The target is the large ribosomal subunit protein bL9 from an unclassified Candidatus Omnitrophota bacterium, and the chain used here may be only one domain of it. In its natural setting, bL9 is a component of the ribosome that binds ribosomal RNA.

Target sequence: MEIILLKAVERLGAEGTVVRVKPGFARNYLIPRGLATAASPDALREVETRKRHAERKVARQREQVEQLKRKVESRSLTLKLHLGESDKAFGSVTAHEIAETLKQEGLPVEKHQIVLDEPIKALGIYEVPIKLPAEVTATLKLWVVKA

The binder is a single-chain miniprotein of 88 residues.

Starting binder sequence: SIVETYEFGDIKIIIDGKNIEIRVPGEDDNKAKLALFEAIKKIKEILGIKVKTINLEKQDSDRIFRFEMSAEDKNGPVRYNLTLRLLN

Predicted structure:
Amino acid sequence: MEIILLKAVERLGAEGTVVRVKPGFARNYLIPRGLATAASPDALREVETRKRHAERKVARQREQVEQLKRKVESRSLTLKLHLGESDKAFGSVTAHEIAETLKQEGLPVEKHQIVLDEPIKALGIYEVPIKLPAEVTATLKLWVVKA
Amino acid sequence: SIVETYEFGDIKIIIDGKNIEIRVPGEDDNKAKLALFEAIKKIKEILGIKVKTINLEKQDSDRIFRFEMSAEDKNGPVRYNLTLRLLN
Repeated sequence: MEIILLKAVERLGAEGTVVRVKPGFARNYLIPRGLATAASPDALREVETRKRHAERKVARQREQVEQLKRKVESRSLTLKLHLGESDKAFGSVTAHEIAETLKQEGLPVEKHQIVLDEPIKALGIYEVPIKLPAEVTATLKLWVVKA
Repeated sequence: SIVETYEFGDIKIIIDGKNIEIRVPGEDDNKAKLALFEAIKKIKEILGIKVKTINLEKQDSDRIFRFEMSAEDKNGPVRYNLTLRLLN
């Protein structure tokens, strides 16, 4: 007898799973206690629909992460640093500035995702790790030039 | 004193001791900057080095940039002069 669990049941499964059990166990224990319901044709279709929605959601999330990684790595970002009279940095390039510049370019990255141990105080080129969901890392290619 | 030349795609790398010249197409600014990063990746592989910094020391023109690359190899700290040349 196929049933749908209405609550998590140890050794049977989680809420919303379809399981096959002996008819007596379903009718005399699970159903009377509100732990399960009979797997009607309509209930089975609903479970399959929910499974497809969950699978599509995971696939969309994975594609979004890969798309963001490709966008970050397909470009080089240029930031300006002010220098004083001795070519000494007057300010610095921070994770906040990097995040704001990425946002302006349509790349939704927050400053806590940017791995920057110290603010950048010298002109040059840098590779800055960006933490993305699912433990994915993108490498930002950064030019720091004179303002 | 051996001059070594490496070519891949549109990128040319010339290594002469501690002096490295990188020549890349300069028609598209974003592509040129990305090509520089690809060149640096190849240089790290060729020389067996870990790069610490690549500081811009001087810009001779809109198409010629001079960097100081500080790196580390098996024998400790090492420095290179990088010249980036953007080709028309």

The site on the target combines a polar edge with a greasy, partly aromatic face. The polar edge runs through S74, R75, S76 and T78. The face is built from strand residues I125, Y126, L142 and W143, with the charged side chains of E127 and K141 among them, and A122, L123 and G124 lead into the strand that holds I125. The starting binder lays its first helix across this site. On that helix, N30 hydrogen-bonds to the backbone of the target's S74 and S76, K33 hydrogen-bonds to T78, L34 sits against the serine edge, L36 and F37 cover I125 and W143, and K44 forms a salt bridge with E127. Binder strand 4 runs beside the target's strand, where I54 and L56 make backbone-to-backbone hydrogen bonds with I125 and L123. From strands 5 and 6, F65, F67 and L84 reach W143.

Every structure and every ranking below comes from computation; none of it has been tested at the bench. Variants are ranked by predicted binding, each against the current lead, and a variant becomes the new lead only if it ranks higher.

The first variant is L36W + F37E, two neighbouring positions on helix 1. It ranks far lower than the starting design, which stays the lead. In the lead, L36 touches the target's I125 and W143, while F37 covers those two plus E127 and K141. In the variant neither new side chain settles into a reliable modelled position. A likely factor is that E37 puts a negative charge where a greasy ring had been, close to the target's own E127, but the pair cannot be separated.

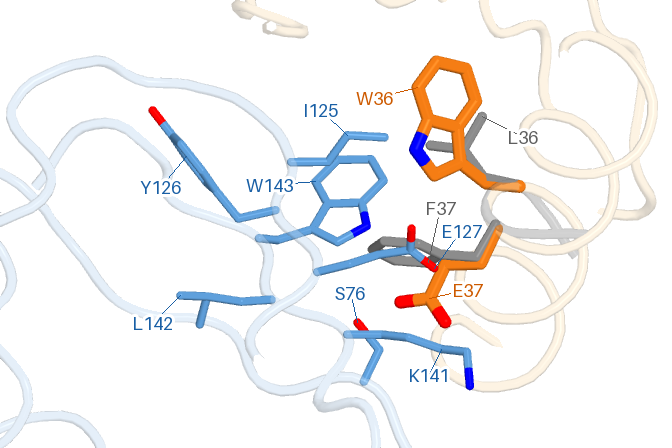
L36W + F37E laid onto the earlier design's pose, with old side chains in gray, new ones in orange and target residues including I125, E127, K141 and W143 in blue. The close-ups each come from a single predicted structure, whose polar contacts are dashed; the text follows the consensus of the predictions, so the two can differ.

Next comes I54G + F67A, on strands 4 and 5. The modelled interface deteriorates badly, and the lead is unchanged. Before the change, I54 pairs with the target's I125 through its backbone and rests its side chain on it, while F67 lies against I125 and W143. Afterwards neither position is modelled with confidence. Both mutations strip away hydrophobic side chain facing a hydrophobic patch, which probably costs contact, though the variant does not say which loss matters more.

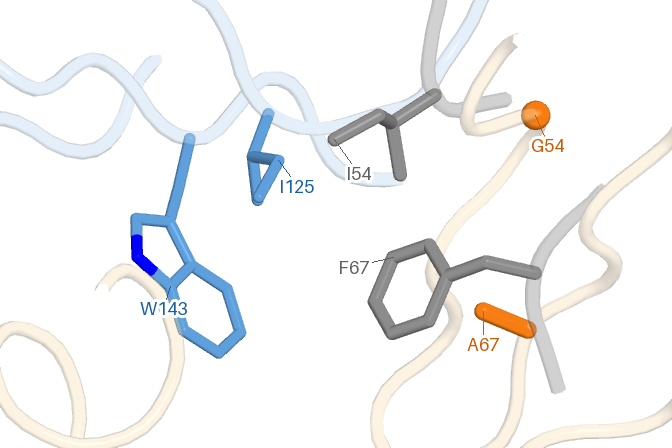
I54G + F67A beside the target's I125 and W143.

F67I changes strand 5 alone, and it ranks far worse. The lead's F67 touches both I125 and W143 of the target; I67 keeps I125 but no longer reaches W143. Elsewhere, binder K33 loses its contact with S76, and L56 loses both its backbone hydrogen bond and its side-chain contact with L123. Isoleucine is still hydrophobic, so the aromatic ring itself seems to matter here, perhaps as a partner for the tryptophan.

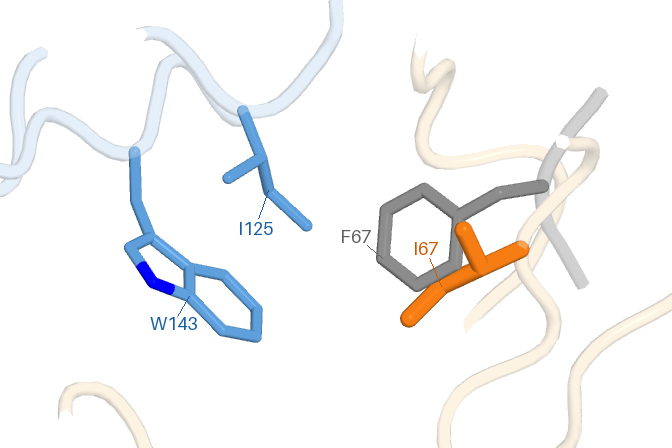
F67I beside the target's I125 and W143.

The variant N30Q + L36F works on helix 1 and ranks higher, so it becomes the current lead. Q30 keeps a hydrogen bond to the backbone of the target's S76 and now rests against that residue, but gives up the bond to S74. F36 touches I125 and W143, just as L36 did, and binder F67 loses its contact with I125. The contacts do not account for the gain, and the two mutations arrive together, so neither can claim it.

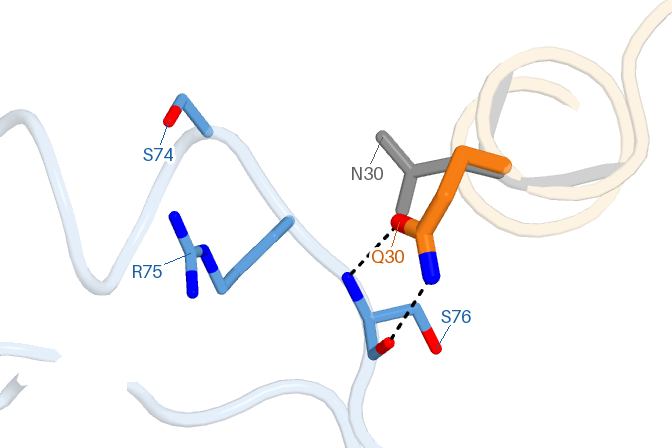
N30Q beside the target's S74, R75 and S76.

Q30K + K33F stays on the same helix, at the polar edge. This variant ranks far lower, and the lead holds. Q30 had bonded to the backbone of the target's S76, and K33 had joined a hydrogen bond to T78 with contacts to S76 and W143. Neither replacement finds a dependable position in the model. Phenylalanine has no polar group with which to replace the bond to T78, a plausible part of the loss, but the effect of K30 remains mixed in with it.

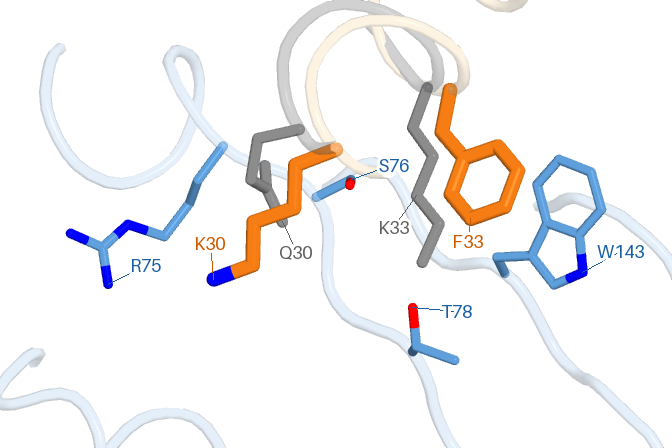
Q30K + K33F beside the target's R75, S76, T78 and W143.

I54V trims one carbon from the strand 4 side chain. It ranks better, and V54 is carried forward in the new lead. The residue's own contacts are unchanged: its backbone still hydrogen-bonds with the target's I125, and its side chain still touches it. The differences are among its neighbours. Binder L34 gains S76, F37 gains Y126 and L142, and F65 lets go of W143. Perhaps the smaller side chain lets the helix residues settle more fully onto the target, though that is only an inference.

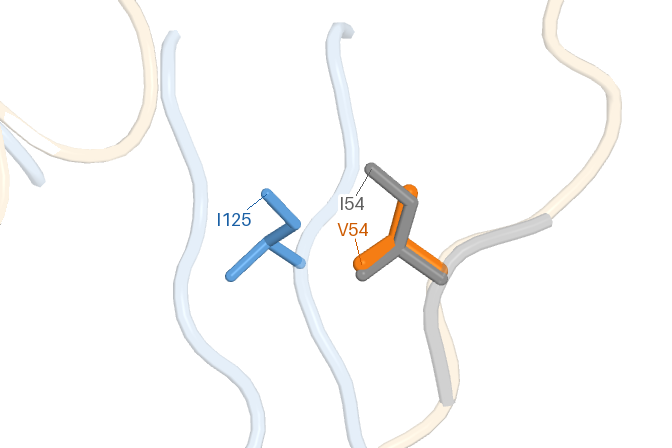
I54V beside the target's I125.

K42R swaps one positively charged residue for another on helix 1. The variant ranks level with the lead, which stays as it was. Neither K42 nor R42 has a lasting contact with the target, so with the charge also preserved, a flat result is what one would expect.

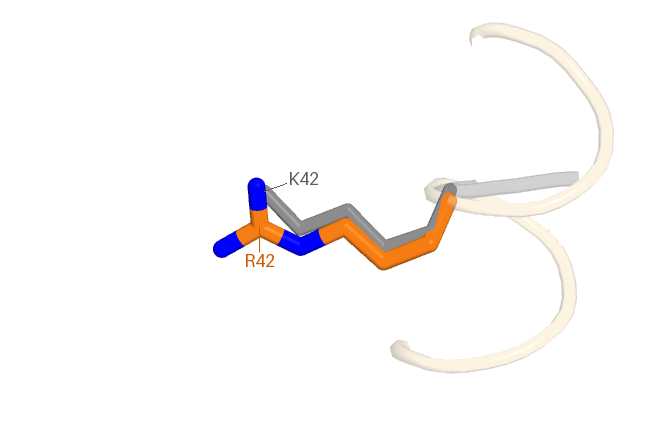
K42R, at a position with no target residue close enough to be drawn.

F36N puts a small polar side chain on the helix in place of a ring. The ranking hardly moves, and the lead is kept. F36 touches the target's I125 and W143; N36 keeps only W143. Other binder residues take up contacts at the same time, with I40 and F67 reaching I125 and F65 reaching W143. That compensation may explain why the loss of a hydrophobic side chain goes almost unnoticed.

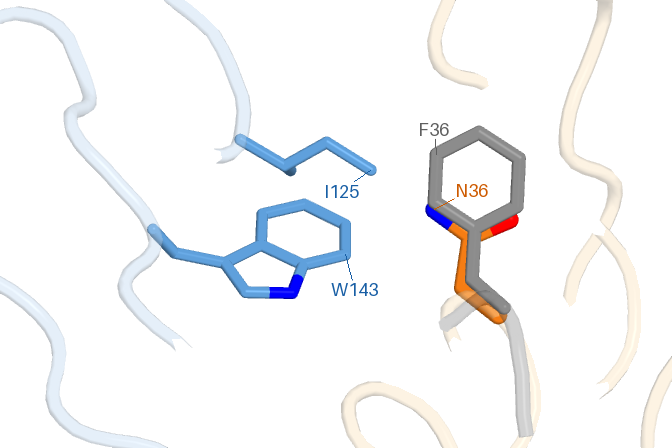
F36N beside the target's I125 and W143.

F37H + L56Q pairs a helix position with one on strand 4. It ranks far worse than the lead. In the lead, F37 spans six target residues: I125, Y126, E127, K141, L142 and W143. H37 keeps I125, K141 and W143, adds a hydrogen bond to W143, and loses the other three. Q56 retains both the backbone bond to L123 and the side-chain contact with it. The visible damage is therefore at position 37, where a smaller and more polar ring covers less of the target, but the variant does not isolate it.

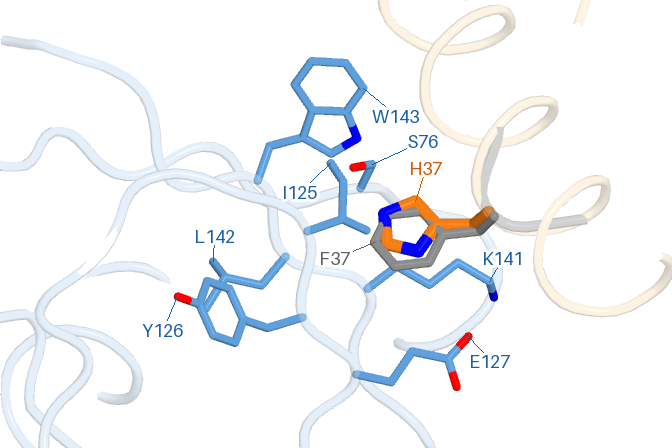
F37H beside target residues including I125, Y126, E127, K141, L142 and W143.

K33R + L34P alters two adjacent helix residues. The modelled interface deteriorates sharply, and the lead remains. K33 had been bonding to the target's T78 and touching W143, while L34 sat against S74, R75 and S76. Neither new residue is placed with confidence. Proline fits poorly inside a helix, which offers a simple explanation, and it means the variant says little about whether arginine could stand in for K33.

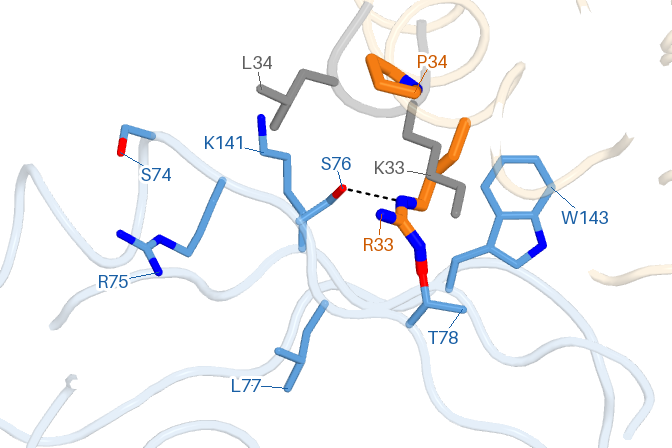
K33R + L34P beside target residues including S74, R75, S76, T78 and W143.

L56I exchanges one greasy side chain for another of the same size on strand 4. It ranks about even with the lead, so nothing is carried forward. I56 keeps the backbone hydrogen bond with the target's L123 and the contact with its side chain, and also touches G124. With size and hydrophobic character conserved, the small difference in shape appears to be tolerated.

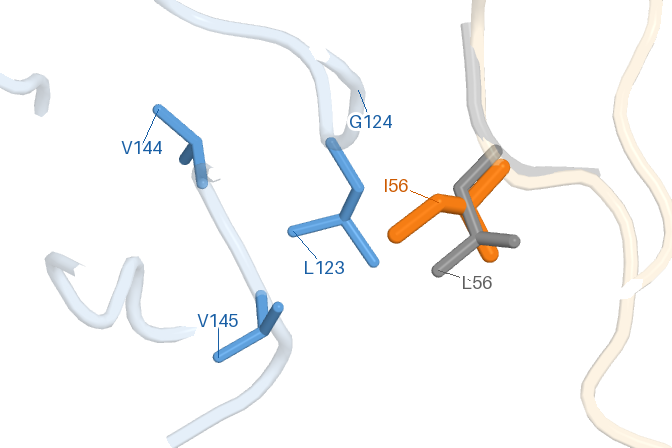
L56I beside the target's L123, G124, V144 and V145.

K33V tests the helix lysine by itself, and it ranks far lower. V33 still touches the target's W143 and even gains S76, but the hydrogen bond to T78 is gone. Nearby, F37 loses L142 and W143, while F65 picks up W143. Since side-chain contact survives at position 33, the missing polar, charged group is the more likely cause.

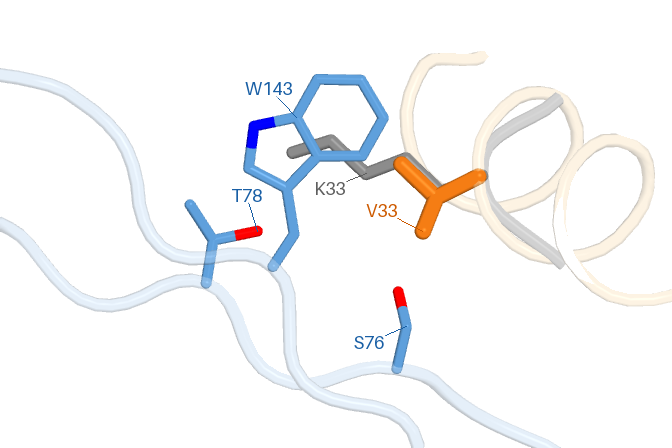
K33V beside the target's S76, T78 and W143.

L34M + N55Q combines a helix position with one on strand 4, and the ranking stays level. M34 keeps all the contacts L34 had with the target's S74, R75 and S76, and adds K141. N55 has only slight contact with the stretch from A122 to G124 and with Y126; Q55 rests against A122. Each mutation preserves the general character of its side chain, which fits the flat outcome.

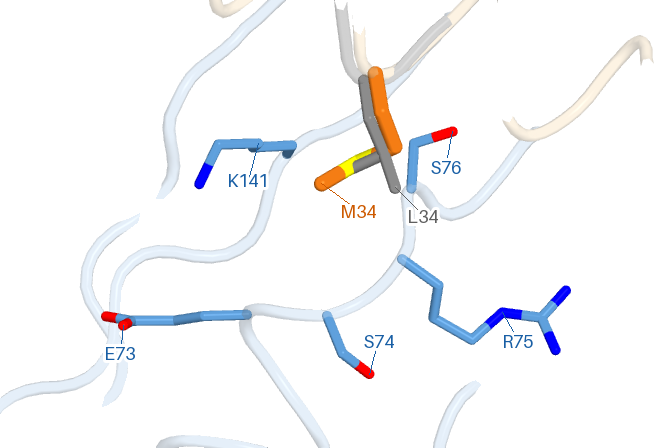
L34M beside the target's E73, S74, R75, S76 and K141.

F37V takes the helix phenylalanine on its own. It ranks far worse, and the lead stands. The six target residues that F37 spans, from I125 to E127 and from K141 to W143, have no confidently modelled partner in V37. Valine is hydrophobic too, so greasiness alone seems insufficient; the size of the ring, its aromatic character or both appear to be needed.

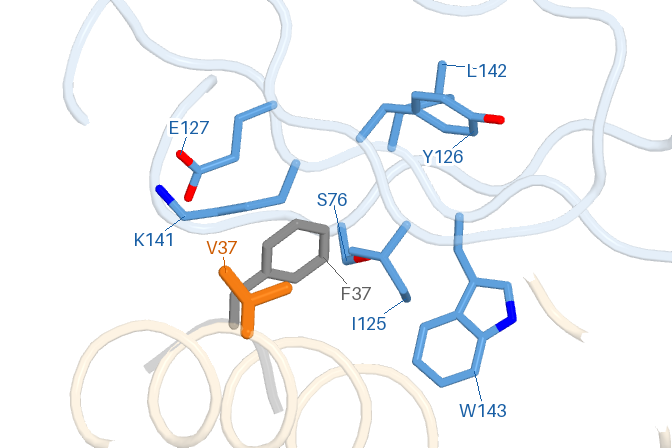
F37V beside target residues including I125, Y126, E127, K141, L142 and W143.

F36I + F67S removes two aromatic rings, one from the helix and one from strand 5. The variant ranks lower, though the drop is less severe than the one F37V suffers. I36 keeps the target's W143 but loses I125, and S67 has no lasting contact where F67 had touched W143. Binder L56 gains G124 and F65 gains W143, evidently without making up the difference. Serine is too small and polar to replace the ring, a probable contributor, but the mutations are not separated here.

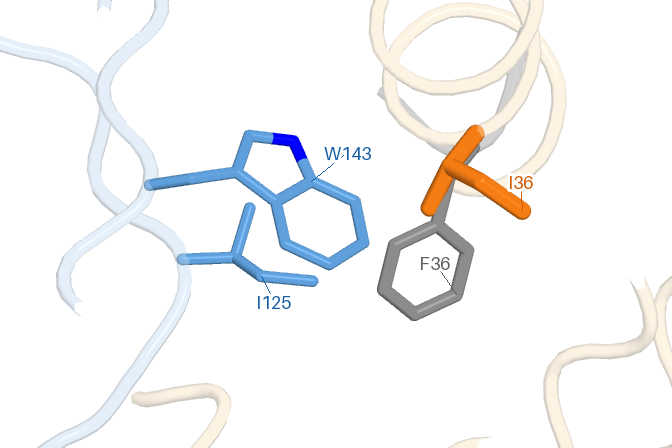
F36I beside the target's I125 and W143.

L34N + F37K makes two helix positions polar. It ranks far lower than the lead, and the binder also shifts on the target. N34 loses all steady contact with the serine edge, and K37 ends up near the target's K141, where two positive charges would be expected to repel. D29 and K33 gain hydrogen bonds, to T78 and S76 respectively, but Q30 loses its contact with S76, F36 loses I125, and V54 loses its backbone bond with I125. Which mutation causes the shift is not resolved.

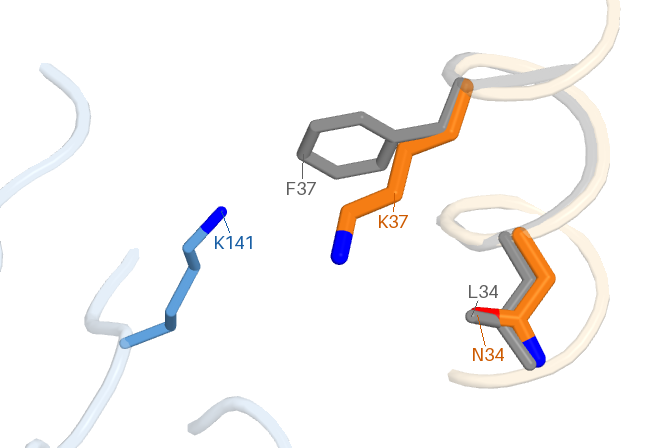
L34N + F37K beside the target's K141, with the old binder laid onto the new pose.

Q30E + F36I returns to the two helix positions that changed together earlier. It ranks on a par with the lead, which is retained. E30 keeps the hydrogen bond to the backbone of the target's S76 but no longer rests against R75 and S76. I36 holds both I125 and W143. F65 gains W143 and F67 gains I125, while F37 loses Y126 and L142. Gains and losses seem roughly to cancel.

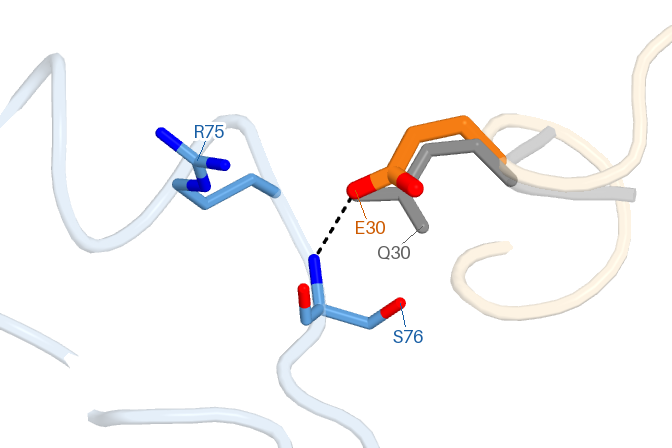
Q30E beside the target's R75 and S76.

Q30E + N55I keeps the glutamate and adds a hydrophobic residue on strand 4. This variant ranks worse. E30 now hydrogen-bonds to S76 itself rather than to its backbone, and I55 rests against A122. F37 loses Y126, and L84 loses W143. Because Q30E ranks level when paired with F36I, suspicion falls on N55I, but no variant tests it alone and the contacts give no clear reason.

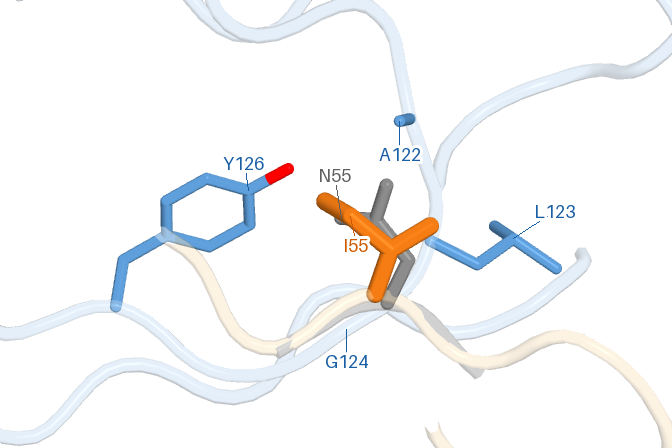
N55I beside the target's A122, L123, G124 and Y126.

V54Y places a large aromatic side chain at the strand 4 position where valine now sits. It ranks far worse, and the lead is unchanged. Y54 keeps the backbone bond and side-chain contact with the target's I125, and gains a hydrogen bond to E127. F67 also gains G124 and I125, and K33 gains S76. Against that, L34 loses S76, and F37 loses Y126 and L142. The extra bulk may be pushing the helix residues off their places, a cost the new bond does not appear to cover.

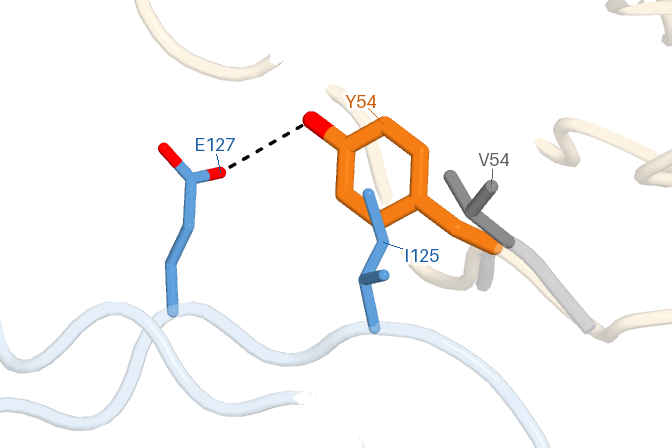
V54Y beside the target's I125 and E127.

The best design overall is therefore the lead set by I54V, which carries N30Q, L36F and I54V together and ranks better than the starting design.

Final binder sequence: SIVETYEFGDIKIIIDGKNIEIRVPGEDDQKAKLAFFEAIKKIKEILGIKVKTVNLEKQDSDRIFRFEMSAEDKNGPVRYNLTLRLLN

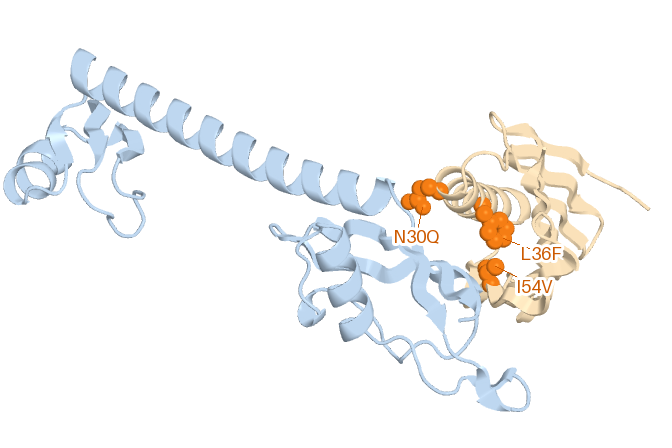
The whole final complex, with the target in pale blue, the binder in pale orange and the side chains that differ from the start as orange spheres.

What this target wants, as far as the predictions go, is an aromatic anchor on the helix, a polar group beside it, and a slim strand running alongside its own. The anchor is F37, which spans I125 to E127 and K141 to W143. Valine alone ranks far worse there, as do glutamate, histidine and lysine in combination with other mutations, so the predictions favor keeping phenylalanine. K33 is nearly as firm: valine fails alone and phenylalanine fails in company, both lacking a polar group for T78, while arginine has been tried only beside a proline and stays an open question.

On strand 5, F67 is best left aromatic for W143, since even isoleucine ranks far worse. On strand 4, position 54 favors a small branched side chain: valine ranks above isoleucine, and tyrosine falls far behind despite its extra hydrogen bond. Position 56 accepts leucine or isoleucine against L123, while glutamine is unproven because it was tried only alongside F37H.

Other positions give more room. Position 34 appears to suit a flexible, greasy side chain, with methionine holding level beside N55Q; proline and asparagine appear only in variants that fail badly, each with a second mutation. Position 30 suits a side chain able to hydrogen-bond around S76, and glutamine or glutamate can serve. Position 36 is forgiving, since asparagine ranks level, so the early gain from N30Q + L36F is still unassigned. K42 makes no contact and tolerates arginine. At position 55, a polar residue looks the safer choice, though the evidence against isoleucine is indirect. K44, with its salt bridge to E127, is never varied, and keeping it is simply prudent.

The main things to avoid are charge or lost bulk at position 37, loss of the polar group at 33, proline within the helix, and an oversized side chain at 54. The contacts also carry a caution: V54Y gains a hydrogen bond and still ranks far lower, so a new contact is worth little if it disturbs the anchor.